A phenylalanine sits in a helix near the C-terminal end of YabP, a sporulation protein from Eubacteriales, beside strands and loops that mix acidic and hydrophobic side chains. This surface was the target for a 117-residue nanobody. Every structure and outcome described here was computed from modelled interfaces, and none was measured.

Target sequence: MEEKVKKPHSLQLENRNGLKMTGVTDVEAFDEECVTVYTDYGCLSISGSALHIDELNIKNGVLQISGEVSALVYSSKKSKEKGFLKRVFGA

Starting nanobody: QVQLVESGGGLVQAGDSLRLSCAASGRTESLLALGWFRQAPGKERERVASISWYSDRTDYADSVKGRFTISRDNAKRTLYLQMNTLKPEDTAVYYCAARDFRRNLYWGQGTQVTVSS

Predicted structure:
């Protein structure tokens, strides 16, 4: 039996232009149009344009994104972007 | 904003082990991933292994899988590559690399690893 405390997760989107999140456990893919985020409560796909990560602190679980946000989609299936660590050092 | 310095290279014999270190300084809070690359004479630089800065996720090139282990110590801001069962084909300059969340790419100056038969 494993006792594990899930990290509380929240998000706040202001004016579709500022997104603040807590409980972030990993960031697996990003560009100016898509950021994929993992939490203890699921995987979140953030779509938009001119997306920029302003703050990322996984120890505290904090992520702040600016840019124009068009969609926020949670997935109950654990979906990891294939090849992120293979591609992260490319163009 | 991020500086990387490799150490631990040298001349060893086939079958030996060697551990490379990469000290990271500057704004390391901005990092997403670290990795090791290598470049043999007359060949293109190739990725050896990658690790997430914040999680335990890793990835290895097929040629080193099972022999090399990437790891990190965030308190020391240090990336490691444990290289076991070294072969002459592993001879190369090994580079530490980092990618931050603004997509900047940082490289160290490299450390030579030479494996003789």
């Amino acid at each position: 039996m494993e006792e594990k405390v899930k990290k509380p997760h929240s998000l706040q989107l202001e004016n579709r232009n500022g997104l603040k999140m807590t409980g972030v456990t990993d960031v697996e893919a990003f560009d100016e149009e898509c950021v994929t985020v993992y939490t203890d409560y699921g995987c979140l796909s953030i779509s938009g344009s001119a997306l920029h990560i302003d703050e990322l602190n996984i120890k505290n679980g904090v992520l702040q994104i600016s840019g124009e946000v068009s969609a926020l989609v949670y997935s109950s299936k654990k979906s990891k972007e294939k090849g992120f660590l293979k591609r992260v050092f490319g163009a | 904003q991020v500086q990387l310095v490799e150490s631990g290279g040298g001349l060893v014999q086939a079958g030996d082990s060697l551990r490379l270190s990469c000290a990271a300084s500057g704004r390391t809070e901005s990092l997403l991933a670290l990795g090791w690359f290598r470049q043999a004479p007359g060949k293109e630089r190739e990725r050896v292994a990658s690790i997430s800065w914040y999680s335990d996720r890793t990835d290895y090139a097929d040629s080193v899988k099972g022999r090399f282990t990437i790891s990190r110590d965030n308190a020391k801001r240090t990336l490691y590559l444990q290289m076991n069962t070294l072969k002459p084909e592993d001879t190369a300059v090994y580079y530490c690399a980092a990618r931050d969340f603004r997509r900047n790419l940082y490289w160290g100056q490299g450390t030579q690893v030479t494996v003789s038969s």

Residues are numbered sequentially along each chain, without an antibody numbering scheme. At the start, the phenylalanine, target F89, was surrounded by binder A33, F37, A97, R99 and L105. The binder's CDR2 loop reached from target L85 to the acidic D26 and E28, while F101 in CDR3 lay against target I53, E55 and L56. Each round made one or more swaps in the current lead, initially this design.

The first round evaluated T58K in CDR2 with A98Y in CDR3, and the predicted effect on binding was unfavorable. Binder T58 had only grazed target L85, and binder A98 had only grazed target F89. The variant could not be placed reliably on the target. One of the larger side chains may have been hard to accommodate, but the pair did not reveal which, and both were dropped.

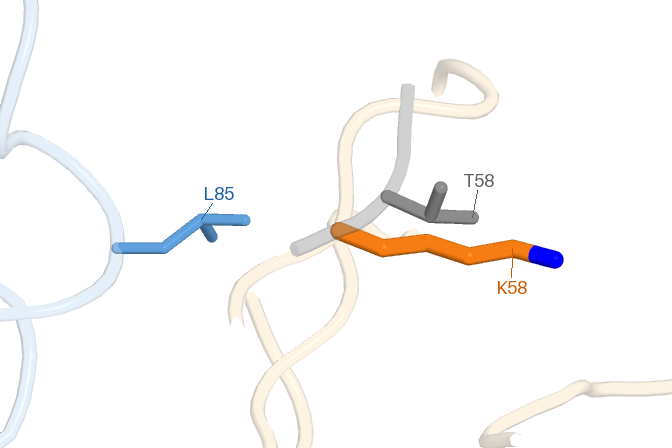
T58K is shown near target L85, with the old side chain in gray, the new one in orange and target residues in blue. Only one of the repeated predictions is pictured each time, with dashes for its possible hydrogen bonds; the description keeps to bonds found in a majority of the models.

The effect of Y54L in CDR2 and F101Y in CDR3 on predicted binding was positive, and this variant became the current lead. Binder Y54 had rested on target L56 and I58. Leucine kept both and also met target D26 and V27, suggesting that a compact aliphatic group fitted this patch well. Binder Y101 kept the phenylalanine's partners, target I53, E55 and L56. The contacts pointed toward position 54, although neither swap was tested alone.

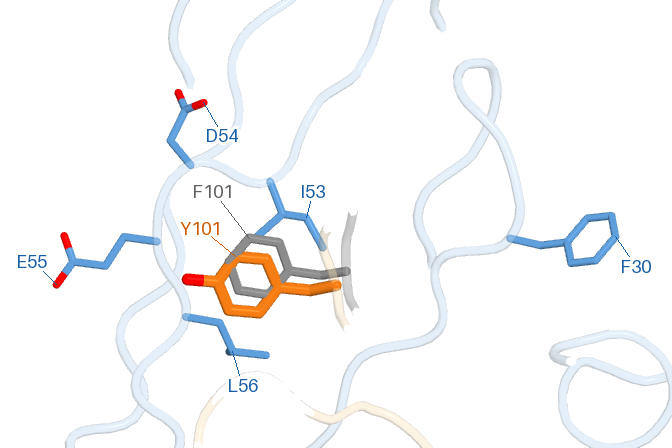
F101Y is shown with target F30, I53, D54, E55 and L56.

Together, S52V, S55A, R99Q and L105R greatly hindered predicted binding and were discarded. In CDR2, binder S52 had been at the fringe of target D26 and L85, and S55 had hydrogen-bonded to D26. In CDR3, R99 had lain against target V88 and F89 and bonded to the backbone of V88 and G90, while L105 touched F89. No dependable complex emerged. Removing hydrogen-bond donors or putting a charge beside the aromatic ring could each have contributed.

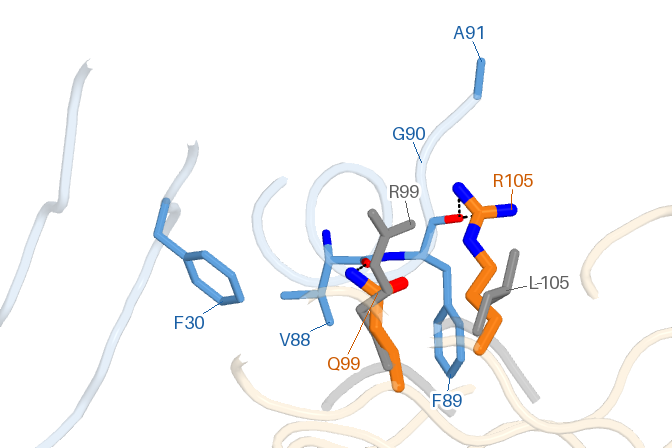
R99Q and L105R are shown with target F30, V88, F89 and G90.

What G35R in CDR1 and S52P did to predicted binding was reduce it sharply, so the current lead stood. Binder G35 had made only glancing contact with target F89, as had S52 with target D26 and L85, and the new binding geometry was uncertain. Arginine needs far more room than glycine, and proline constrains the backbone, so either might have disturbed the binding face.

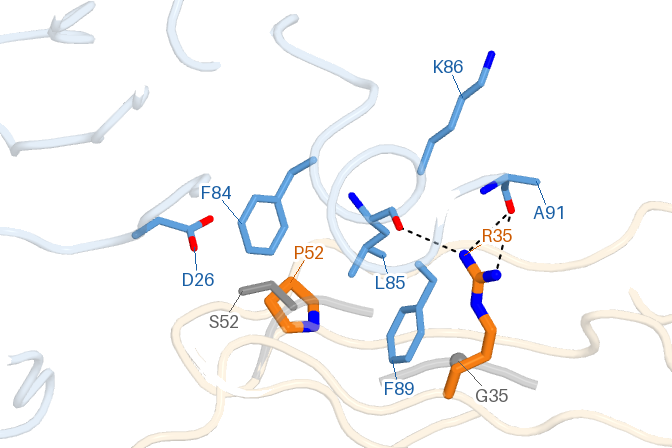
G35R and S52P are shown with target D26, F84, L85 and F89.

With S50A in CDR2, the current lead was predicted to be outperformed by a wide margin, and the swap was carried forward. Binder S50 had touched target L85 and hydrogen-bonded to its backbone. Alanine gave up that bond but nestled among target F84, L85 and F89. Binder R47 gained contact with L85 and F89, and binder R57 with F84, while binder L54 left target L56 and binder D59 lost its salt bridge to target K86. Removing the hydroxyl apparently let the helix's hydrophobic face settle against the nanobody, which was worth more than the lost polar bonds.

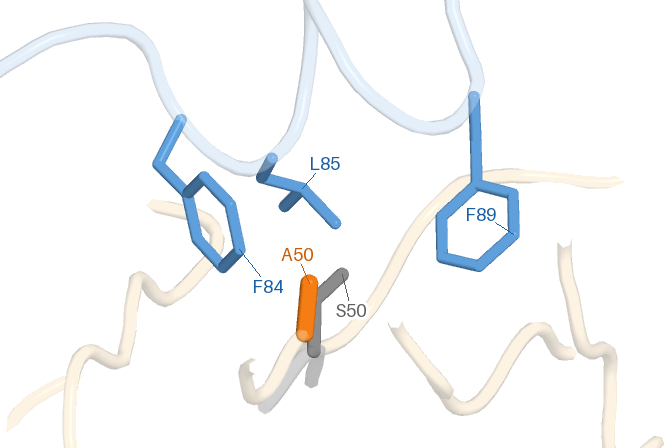
S50A is shown with target F84, L85 and F89.

The next round evaluated A33V in CDR1 with N104G in CDR3, and the prediction was neutral. Binder A33 had touched target V88, whereas valine also reached F30, F84 and F89, and binder R99 picked up F89 too. Position 104 had no lasting target contact with either residue. Broader hydrophobic contact brought no clear net gain in this pairing, and the current lead was kept.

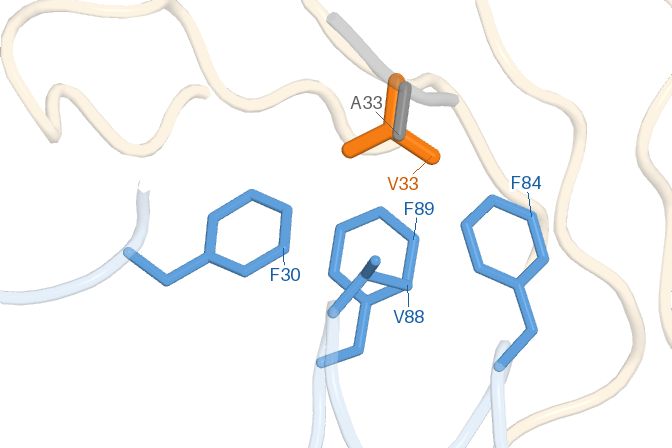
A33V is shown with target F30, F84, V88 and F89.

The combined effect of L54F, R57S, R99V and R103N on predicted binding was strongly negative. In the current lead, binder L54 lay on target D26, V27 and I58. Binder R57 formed salt bridges with target D26 and E28, hydrogen-bonded to Y38 and leaned on F84. Binder R99 touched target F30 and bonded to the V88 backbone, while R103 in CDR3 lay along target F30, D31 and E32, pairing with the last. The variant had no trustworthy pose and was set aside. Stripping arginines from so acidic a surface was a plausible cause, though no single swap could be blamed.

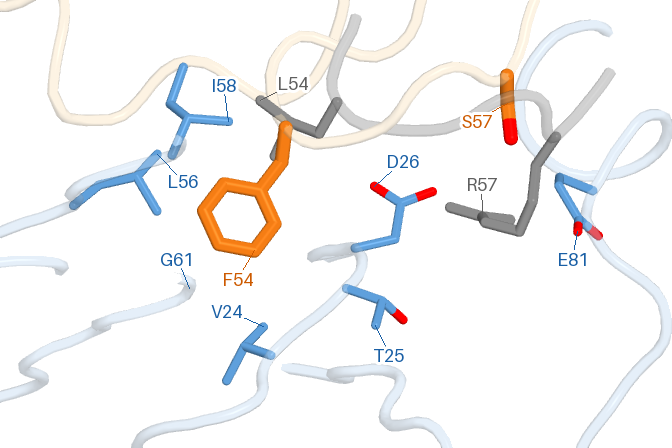
L54F and R57S are shown with target T25, D26, L56 and I58.

For this binder, A98L severely hindered predicted binding and was not kept. Leucine, like alanine, scarcely reached target F89, but its surroundings changed. Binder R47 lost F89, R99 lost target F30, and L32 moved from target A29 to V27. New contacts from binder A33 and D59 to the helix evidently did not compensate. As tyrosine here had also accompanied a setback, bulk at position 98 probably displaced its neighbors.

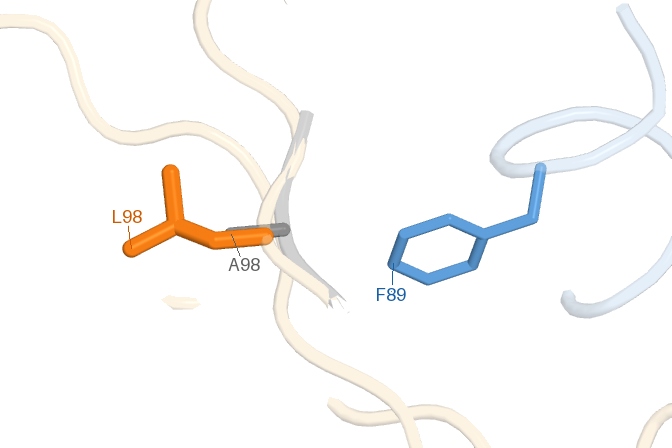
A98L is shown with target F89.

What L54Y, R57L, A97I and Y101I did to predicted binding was lower it steeply, leaving the current lead in place. Tyrosine at binder position 54 retained only target I58. Leucine at 57 gave up the bonds to target D26, E28 and Y38 and lay against K80, K82 and L85 instead. In CDR3, I97 still touched target F89, and I101 added target F30 to I53 and L56. Binder D59 regained target K86, but R47 and A50 lost some of their hold on the helix. The added hydrophobic contacts seemed a poor exchange for the polar network.

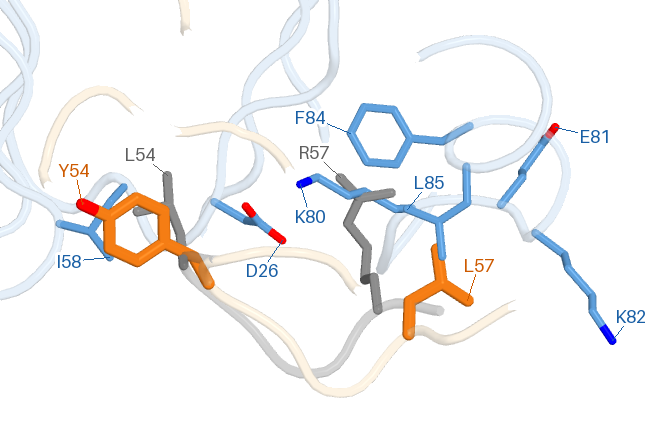
R57L and L54Y are shown with target D26, I58, K80, K82 and L85.

Against A50S, R57D, Y101F and R103G together, the current lead was predicted to remain much the better binder. These swaps returned a hydroxyl to the cluster of target F84, L85 and F89, removed one from the ring beside target I53 and L56, and deleted the side chain that paired with target E32. Aspartate at binder position 57 would also be expected to repel target D26 and E28. The modelled complex was too uncertain to separate these possibilities.

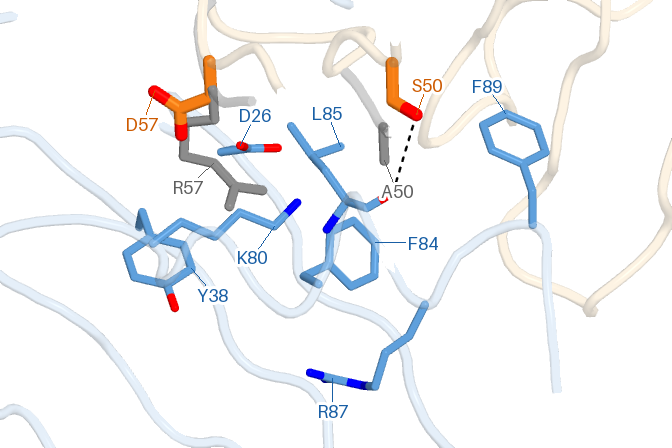
R57D and A50S are shown with target D26, Y38, F84, L85 and F89.

Another round evaluated R57I with R103G, and the prediction was highly unfavorable. Neither isoleucine nor glycine could reproduce the arginines' salt bridges, to target D26 and E28 on one side and E32 on the other. No reliable pose was found, consistent with one or both charges helping to orient the nanobody. The pair was discarded.

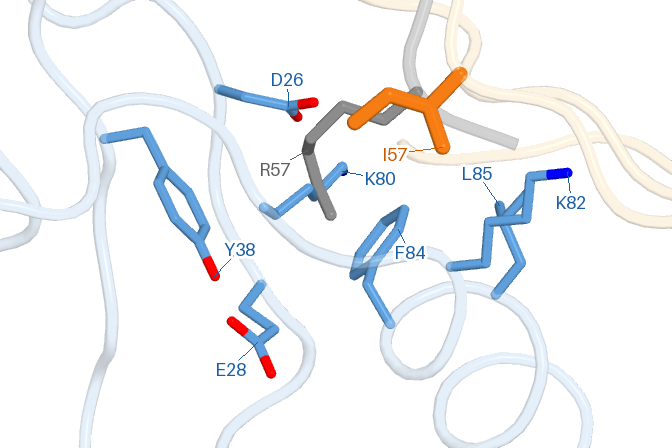
R57I is shown with target D26, E28, Y38 and F84.

The effect of R99L on predicted binding was strongly negative, and the arginine stayed. Leucine lay against target V88 and F89, but lost target F30 and the hydrogen bond to the V88 backbone. Binder A50 also lost target F84, and binder L32 slid from target A29 to V27. Even beside hydrophobic residues, this position seemed to need arginine's long reach and polar tip, a reading that also fitted the earlier variants carrying glutamine or valine.

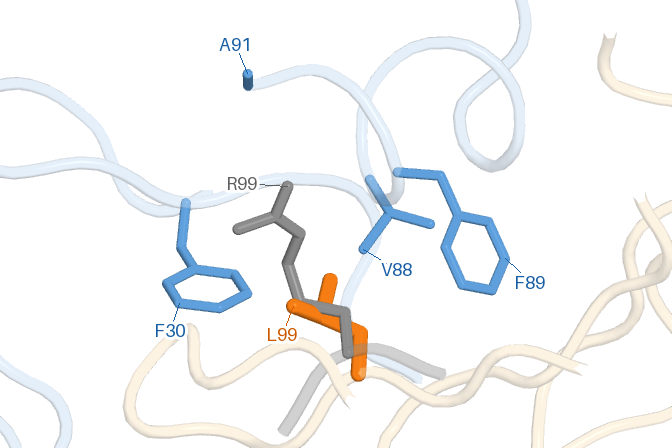
R99L is shown with target F30, V88 and F89.

For this binder, L105Q was predicted to be binding-neutral and was not adopted. Glutamine touched target F89 as leucine had, and binder R99 gained contact with target V88 and F89. Position 105 therefore appeared to tolerate an uncharged polar side chain of similar size.

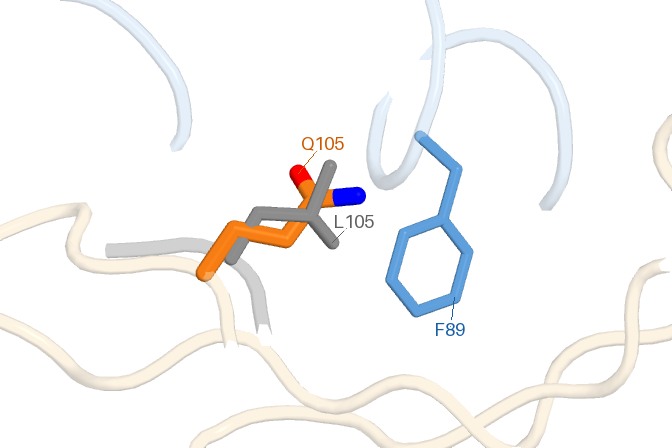
L105Q is shown with target F89.

What L32S in CDR1 and R103K did to predicted binding was weaken it greatly, and neither was retained. Serine kept target F30 but lost A29. Lysine kept target D31 and paired with E33, giving up arginine's contacts with F30 and E32 and its hydrogen bonds to the backbone of D31 and L51. Binder S52 and L54 also came away from target D26. Preserving the charge was not enough in this pair, although the smaller side chain at 32 may have been equally responsible.

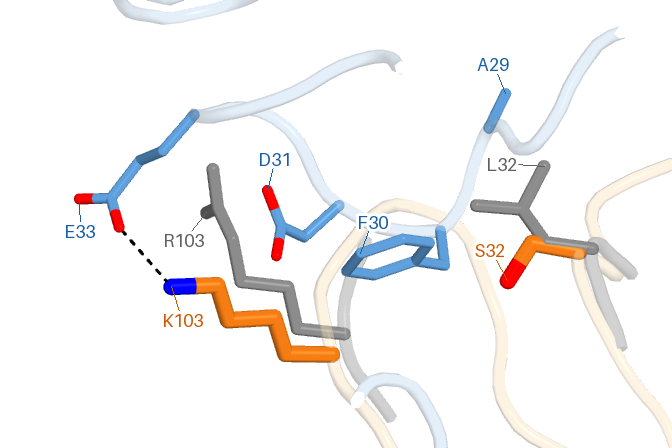
R103K and L32S are shown with target A29, F30, D31 and E33, with the old binder laid onto the new pose.

With S30R in CDR1 alongside A33V, T58K and N104G, the current lead was predicted to be outperformed, and all four were carried forward. Binder V33 again extended from target V88 to F30, F84 and F89, while binder R99 gained F89 and lost its bond to the V88 backbone. Positions 30 and 104 made no stable target contact, and 58 only brushed target F84, before and after. Since A33V with N104G had been neutral, the gain presumably involved R30 or K58. The contacts did not explain it, though added positive charge might have complemented the acidic site from a distance.

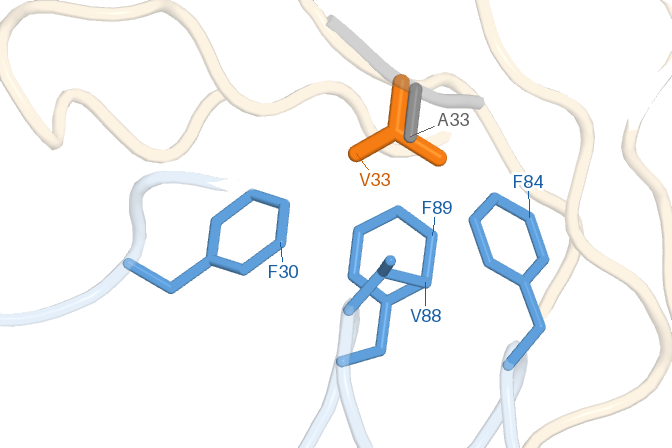
A33V is shown with target F30, F84, V88 and F89.

A further round evaluated K58M, and the predicted effect on binding was neutral. Methionine skimmed target F84 just as lysine had, with no change elsewhere. A positive charge at binder position 58 thus seemed dispensable, though lysine remained in the current lead.

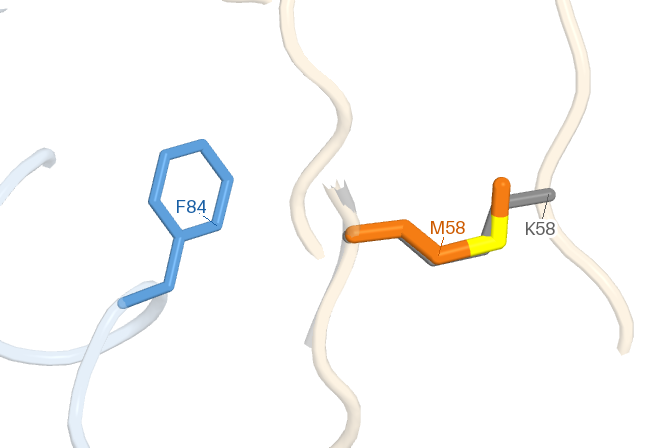
K58M is shown with target F84.

The effect of R57N on predicted binding was sharply negative, so it was dropped. Asparagine kept only target F84, losing the salt bridges to D26 and E28 and the hydrogen bond to Y38. Binder L32 and V33 also lost target F30, and binder R47 lost target F89. This isolated swap suggested that the arginine's length and charge steadied the wider interface despite the like charge of nearby target R87, in keeping with every other replacement tried there.

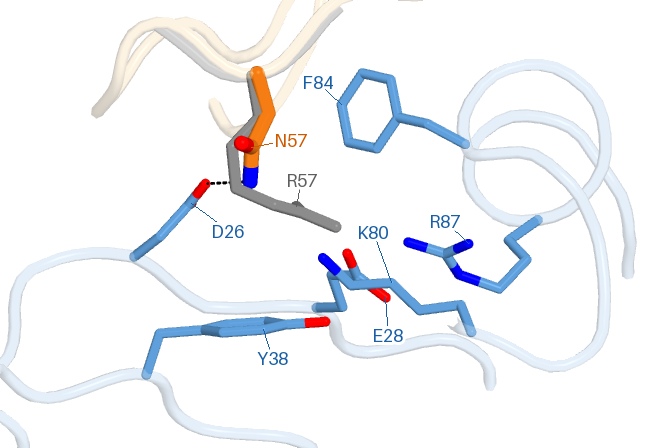
R57N is shown with target D26, E28, Y38, F84 and R87.

For this binder, L54V greatly hindered predicted binding and was not kept. Valine held on to target D26 and I58 but no longer reached V27. Binder L32 lost target A29, while binder R57 gained contact with target E28. With valine apparently too short and tyrosine also missing V27, leucine seemed the best-fitting shape tried.

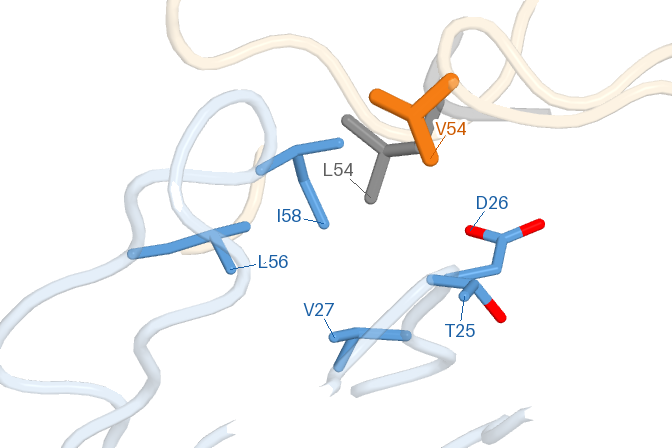
L54V is shown with target D26, V27, L56 and I58.

The best design overall carried S30R, A33V, S50A, Y54L, T58K, F101Y and N104G. It was predicted to bind far better than the starting nanobody, with a confidently modelled interface.

Final nanobody: QVQLVESGGGLVQAGDSLRLSCAASGRTERLLVLGWFRQAPGKERERVAAISWLSDRKDYADSVKGRFTISRDNAKRTLYLQMNTLKPEDTAVYYCAARDYRRGLYWGQGTQVTVSS

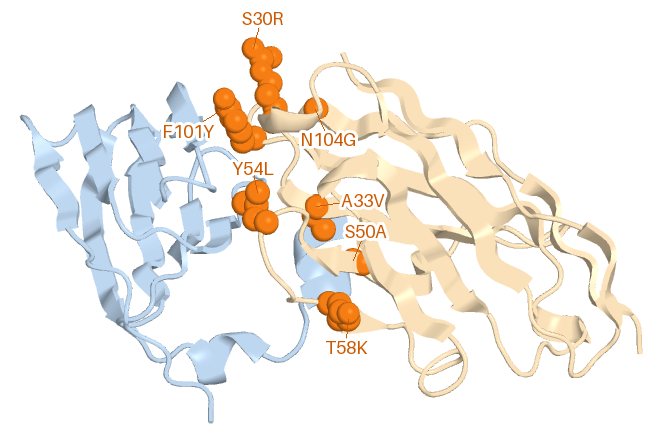
The whole final complex is shown with the target in pale blue, the binder in pale orange and the side chains that differ from the start as orange spheres.

The predictions favored a close-fitting, largely nonpolar seat for target F84, L85, V88 and F89, lined by binder V33, F37, A50, A97 and L105 and flanked by R47 and D59. Alanine at 50 gave the clearest gain. Around that seat they favored arginine at 57 for target D26, E28 and Y38, arginine at 99 for target F30 and nearby backbone, and leucine at 54 for target V27 and I58. Arginine at 103 facing target E32, serines at 52 and 55 bonding to target D26, and leucine at 32 on target A29 and F30 also looked worth keeping, although they were changed only in combination. Tyrosine at 101 covered target I53 and L56, and positions 58 and 105 allowed some variation. The predictions argued against a hydroxyl at 50, bulk at 98, a shorter side chain at 54, and trading the interface arginines for shorter or purely hydrophobic residues.